Interviewer: What surface of the target does the binder cover?

Designer: The nanobody lies across strands and loops of a purine nucleoside phosphorylase from Desulfobacterales, where aromatic side chains mingle with charged ones. All structures and outcomes here come from comparing computed models, not from measurement.

Interviewer: I number each chain sequentially, with no antibody scheme. The target is: MRWVCDGMLRYLQFPMLAELHGFRHGIFTRFSVAQDGRKKPFNIGRGGPFLENETLSNRRRMIRATGFPTAVYARQVHGADVATWTADAVPSTFDETASADLQGDALLTRATGTGLVIQTADCQSVMLADPVARVVANVHAGWRGSIQNILERTVQTMKQRFGCRPEHLICGIGPSLGPCCAEFIHFRREIPKSYWVYRREGDRFDFWRMSTDQLVKTGVKRRNITVSGLCTRCNPQLFFSYRGQGRSAGRFAAVIGLTS

The starting nanobody is: QVQLVESGGGLAKPGGSLRLSCVATGTISSNDVLGWYRQAPGKDRELVAEILGTRLTLYADSVKGRFTISRDDAKNAVYLQMSDLKSEDTAVYYCNIFRILDVKSDDDVEHYWGQGTRVTVSS

Folding the sequences together gives this model.
Amino acid sequence: MRWVCDGMLRYLQFPMLAELHGFRHGIFTRFSVAQDGRKKPFNIGRGGPFLENETLSNRRRMIRATGFPTAVYARQVHGADVATWTADAVPSTFDETASADLQGDALLTRATGTGLVIQTADCQSVMLADPVARVVANVHAGWRGSIQNILERTVQTMKQRFGCRPEHLICGIGPSLGPCCAEFIHFRREIPKSYWVYRREGDRFDFWRMSTDQLVKTGVKRRNITVSGLCTRCNPQLFFSYRGQGRSAGRFAAVIGLTS
Amino acid sequence: QVQLVESGGGLAKPGGSLRLSCVATGTISSNDVLGWYRQAPGKDRELVAEILGTRLTLYADSVKGRFTISRDDAKNAVYLQMSDLKSEDTAVYYCNIFRILDVKSDDDVEHYWGQGTRVTVSS
């Protein structure tokens, strides 16, 4: 991962995604940093423990830092639904800050000037870019979405809707709960037996490897997949984590889009 | 309570090198964010570099490729190796630690600052 600053904002980048011309992405961290070095919470999740005005201000700052005039947020329900944003798409809501919500845990677009936003505190944000077809996706993959194969559904929709080829996709698996911390003591009830190969000691699961294997199975080249390797619970100085912080946890953002 | 003592500042010529050191009186945790900031006369304090763990590093654009931050937690130390120094690098350099005291509270954080070490780059 590449750690970058833009004024008071800190964000992470995947080197392979950062090299793509006409694409822009970032994974924003838990804290913004004032000029004097003092760190302040940088929550973008609405309806949580943070003030609404501060949350909306942070969303505007985040999108300004990316340079996208429009932000499209997933209305995440831990499902496996894939939603497409197009020039003629009408979202369920639209506000004066040039932002929209779209029902689904995976977002796709070919539209330029649009940042696709996934918010998380332990669940994966998985970014996909087709530099040939010029399509981006941003996927919220929690354990429920993972066992429903949301990544396969996303790649299939990219193929069918936009003619993407899996061998062209460049993918990043963002900061999330790692195999060091992803404990599922009720896994016999919650996780199908076909996924038990990903179990580690202490009933911990390697969802990073699961997501990698799911992408490879669709035809994505392993060399085109980068795992951040950053556990959100182990890195509270960078990330919100529900497992680490409970109900006081905010949400940090993963954003990807086309500039041209 | 952590106290930070910077050292290694001084006079350098353009193109020269200096190594700044900062030693903490308390234990540095691997989860601490360690950093260097600088303040030139009449200017605001600005970021130079930050490091988390051993490998996640962040640099201001003005110093990328010339400066290297590192840490040695066994010695409770953070370092700034400065190379290819320019007159614009003249400033007081401050060591910083950002620490989370309680992961469940956004207000239970601490910022520790040193007293600074002066770097002067002149012909």

The first round changes the binder's Asp106 to Pro. What happens?

Designer: This CDR3 aspartate forms a salt bridge with target Arg30 and touches Pro41 and Phe50. Predicted binding is stronger with proline, so it stays. Only the Phe50 contact survives, which doesn't explain the gain; proline may usefully stiffen the loop.

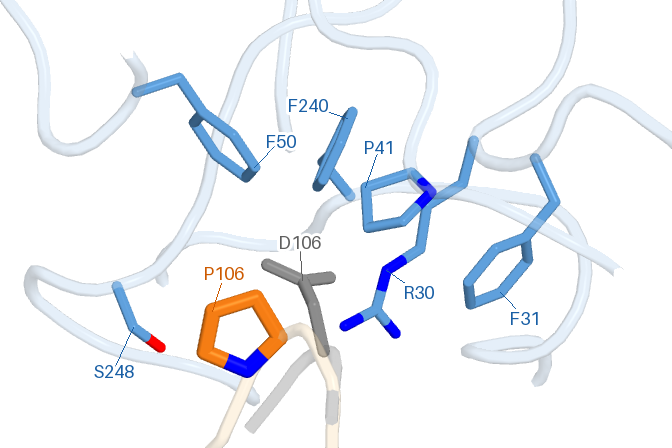
Asp106 to Pro near target Arg30, Pro41 and Phe50, with the old side chain gray, the new one orange and target residues blue. The close-ups each come from a single predicted structure, whose polar contacts are dashed; some don't hold up in repeat predictions, and the text doesn't count them.

Interviewer: What about Asp32 to Asn with Ser105 to Lys?

Designer: Asp32 in CDR1 has no lasting target contact, and Ser105 in CDR3 just grazes target Arg30 and Ser248. The pair ranks higher and is kept. Neither new residue holds a contact, though binder Pro106 now meets target Ser248. The cause is unclear.

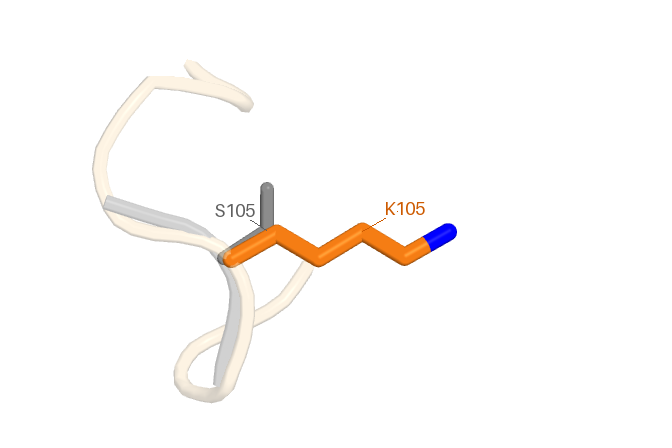
Ser105 to Lys, with no target residue near enough to draw.

Interviewer: And Leu56 to Trp with Phe98 to Leu?

Designer: Leu56 in CDR2 rests against target Trp3 and Leu230, and Phe98 in CDR3 against target Phe31 and Lys39. Predicted affinity falls sharply from the best design so far, so both are dropped. No reliable binding arrangement emerges. Tryptophan might crowd one patch, or leucine underfill the other.

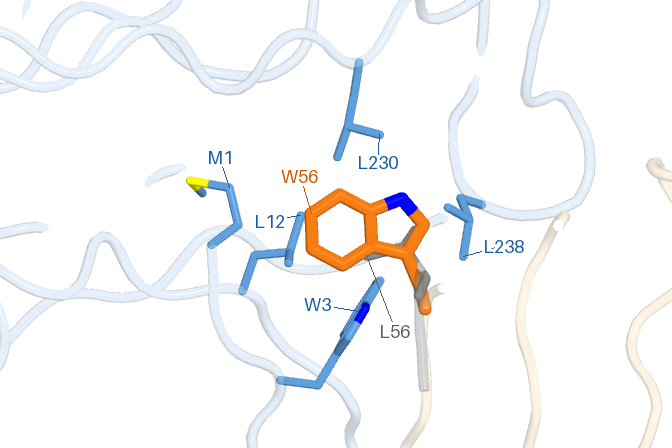
Leu56 to Trp near target Trp3, Leu12 and Leu230.

Interviewer: How do Val33 to Ile and Asp107 to Tyr fare?

Designer: Val33 in CDR1 touches target Gln237, while Asp107 in CDR3 brushes target Pro41. This design is predicted to bind better and becomes the best so far. Ile33 also reaches target Trp3 and Lys39, Tyr107 settles on Pro41, and binder Val109 meets target Phe31, although Pro106 leaves Ser248. Larger side chains probably fill spare room, but either could be responsible.

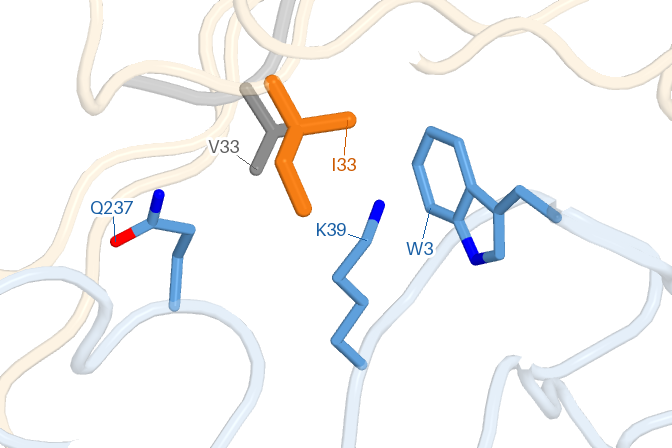
Val33 to Ile beside target Trp3, Lys39 and Gln237.

Interviewer: What comes of Tyr59 to Asn with Phe98 to Trp?

Designer: Tyr59 in CDR2 makes no regular target contact; Phe98 lies against target Phe31 and Lys39. The pair is expected to reduce affinity and is discarded. Trp98 touches target Lys39 and Gln237 but misses Phe31, as do binder Ile100 and Val109, though Ile33 gains it. The bigger ring may disturb that hydrophobic cluster, but Asn59 could also matter.

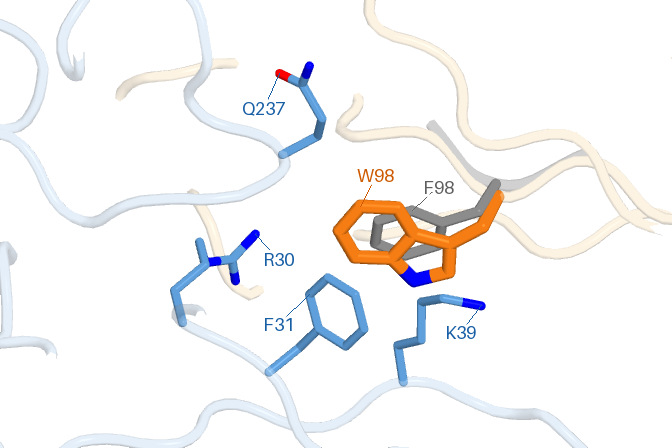
Phe98 to Trp near target Phe31, Lys39 and Gln237.

Interviewer: Suppose we take Leu52 to Thr and His111 to Asp?

Designer: Leu52 in CDR2 contacts target Trp3, Gln237 and Leu238. His111 in CDR3 lies along target Arg38 and Lys39, hydrogen-bonding to the latter's backbone. The ranking hardly moves, and neither is adopted. Thr52 retains only Leu238, while Asp111 keeps Arg38 and the hydrogen bond and adds a salt bridge to Lys39. Gains and losses may cancel.

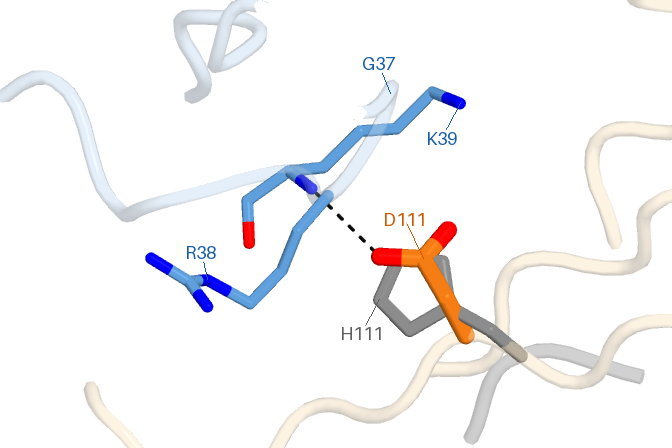
His111 to Asp beside target Gly37, Arg38 and Lys39.

Interviewer: What does Leu56 to Tyr do?

Designer: In the best design so far, Leu56 leans on target Trp3. Predicted binding is weaker with tyrosine, so leucine remains. The ring contacts target Met1 and Leu230 instead, while binder Glu50 loses Trp3 and Leu52 loses Gln237. Its bulk seems to displace CDR2.

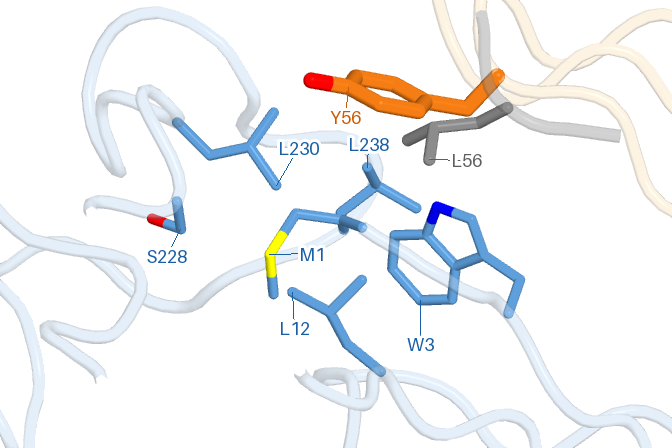
Leu56 to Tyr near target Met1, Trp3 and Leu230.

Interviewer: And Ile51 to Pro with Phe98 to Tyr?

Designer: Ile51 in CDR2 only skims target Trp3, and Phe98 sits on target Phe31 and Lys39. This pair ranks lower and is set aside. Pro51 holds no contact, and Tyr98 keeps only Lys39. Binder Ile100 also loses Phe31, while Ile33 gains it. The hydroxyl may suit that greasy spot poorly, or proline may distort the backbone.

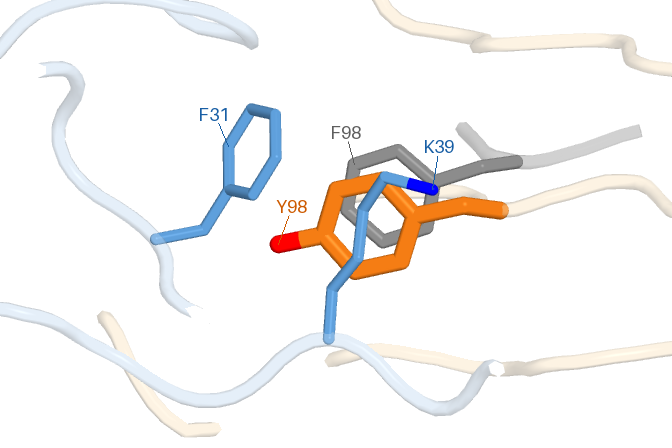
Phe98 to Tyr beside target Phe31 and Lys39.

Interviewer: What about His111 to Asp alone?

Designer: The histidine again starts against target Arg38 and Lys39. This version is predicted to bind far worse, so His111 stays. Aspartate keeps just the backbone hydrogen bond, with no salt bridge, and other binder contacts with target Trp3 and Phe31 disappear. The ring's packing apparently matters more than opposite charge. Thr52 may have compensated earlier by allowing a different fit.

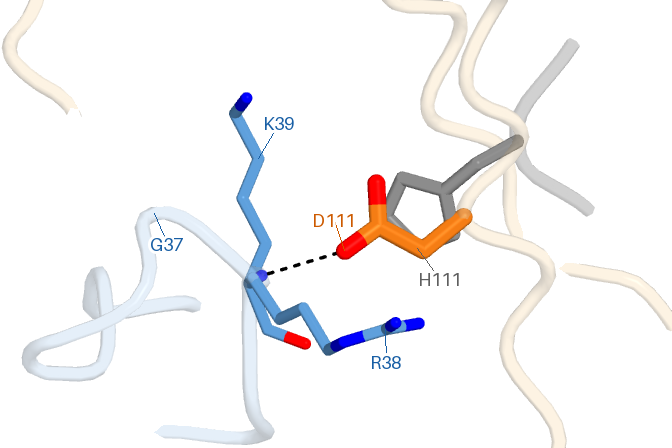
His111 to Asp near target Arg38 and Lys39.

Interviewer: How about Leu56 to Ala with Pro106 to Gln?

Designer: Leu56 touches target Trp3, and Pro106 touches target Phe50. Predicted affinity is about level, so the best design so far stands. Both contacts persist, and Gln106 hydrogen-bonds to the backbone of target Pro49. Binder Tyr107 gains Lys39, but Glu50 loses Trp3 and Val109 loses Phe31, perhaps balancing things out.

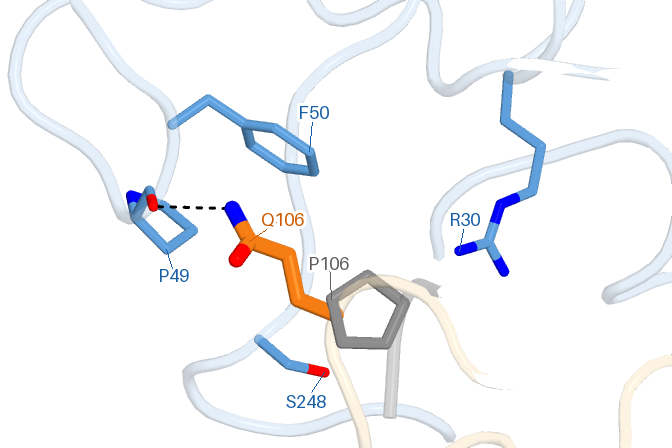
Pro106 to Gln near target Pro49 and Phe50.

Interviewer: What follows from Asn31 to Ile and Gly53 to Asn?

Designer: Asn31 in CDR1 touches target Gln237; Gly53 in CDR2 has no consistent partner. Together the substitutions are expected to enhance affinity, and both carry forward. Ile31 covers target Pro236 as well as Gln237, while Asn53 holds no contact. Nonpolar packing on the proline ring is a plausible reason, though neither substitution appears alone.

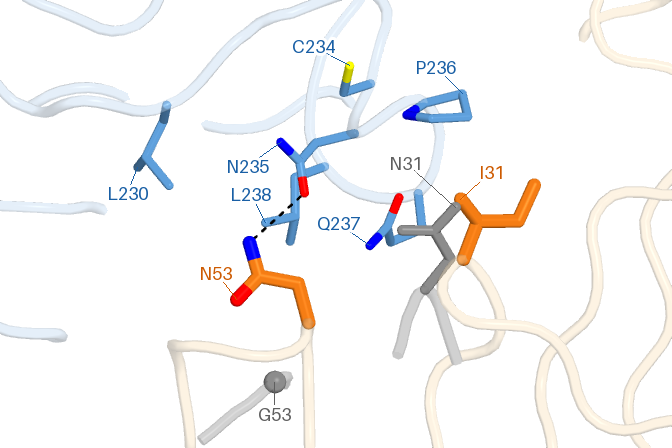
Asn31 to Ile and Gly53 to Asn near target Pro236, Gln237 and Leu238.

Interviewer: And Glu50 to Tyr?

Designer: Glu50 in CDR2 forms salt bridges with target Arg10 and Lys39. Predicted binding is much weaker, so glutamate stays. The tyrosine version has no dependable placement on the target, probably because a bulky neutral ring cannot satisfy those positive charges.

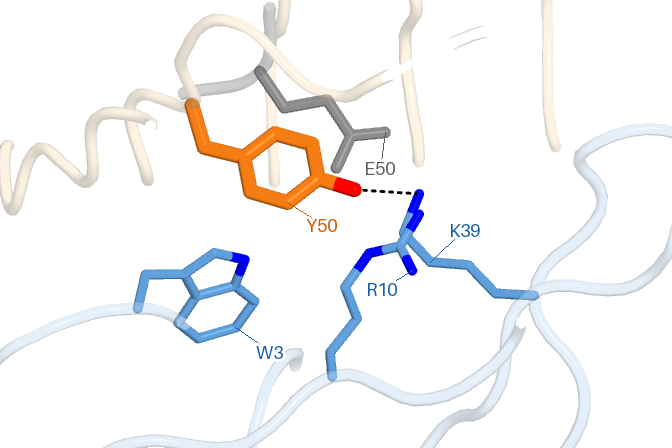
Glu50 to Tyr near target Trp3, Arg10 and Lys39.

Interviewer: What does Thr54 to Asn change?

Designer: Thr54 in CDR2 makes no sustained target contact. The design ranks about the same, and threonine remains. Asparagine finds no partner either, as might be expected of a polar swap outside the interface.

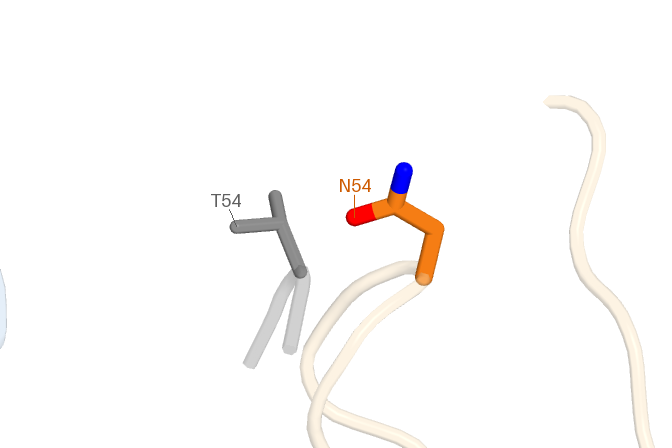
Thr54 to Asn, with the old binder laid onto the new pose and no target residue near enough to draw.

Interviewer: And Arg55 to Gly with Lys105 to Ser?

Designer: Arg55 in CDR2 has no stable contact, and Lys105 scarcely reaches target Ser248. Predicted affinity falls, so neither is kept. Neither replacement engages the target. Hydrogen bonds appear elsewhere, but binder Leu56 loses target Leu230, and Tyr107 loses target Phe50 and a hydrogen bond to Glu54. The loops may shift indirectly.

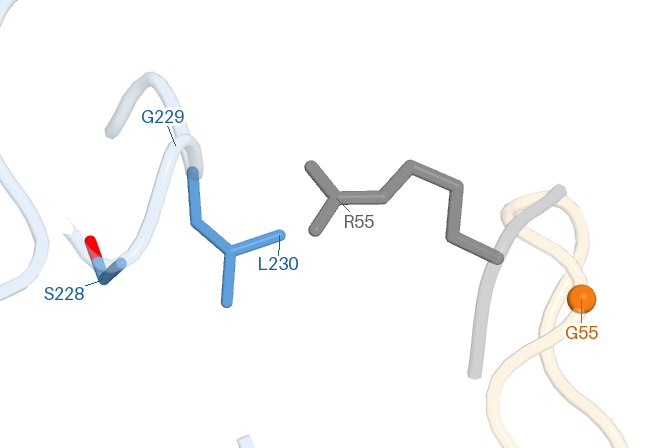
Arg55 to Gly near target Ser228, Gly229 and Leu230.

Interviewer: Which design comes out best overall?

Designer: The one from the round introducing Ile31 and Asn53, which also carries Asn32, Ile33, Lys105, Pro106 and Tyr107. It ranks far higher than the start, with a confidently predicted interface: QVQLVESGGGLAKPGGSLRLSCVATGTISSINILGWYRQAPGKDRELVAEILNTRLTLYADSVKGRFTISRDDAKNAVYLQMSDLKSEDTAVYYCNIFRILDVKKPYDVEHYWGQGTRVTVSS

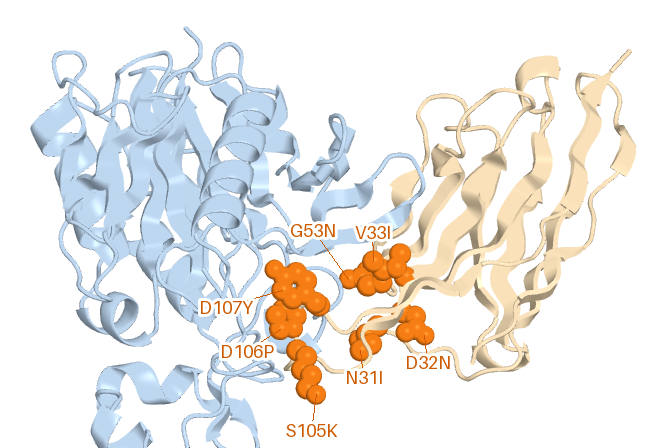
The final complex, target pale blue and binder pale orange, with side chains that differ from the start as orange spheres.

Interviewer: So what does this target want from a binder?

Designer: The predictions favor an acidic Glu50 between target Arg10 and Lys39, and His111 along target Arg38 and Lys39. Around these they favor nonpolar packing: Phe98, Ile100 and Val109 on target Phe31; Ile31 and Ile33 at the target's Pro236–Gln237 loop; Leu56 and Leu58 on target Trp3; and Pro106 and Tyr107 on target Phe50, with the tyrosine also hydrogen-bonding to Glu54.

They disfavor large rings at binder positions 50 and 56, and aspartate alone at 111. Every replacement of Phe98 ranks lower too, though each comes with another substitution, so that warning is less certain.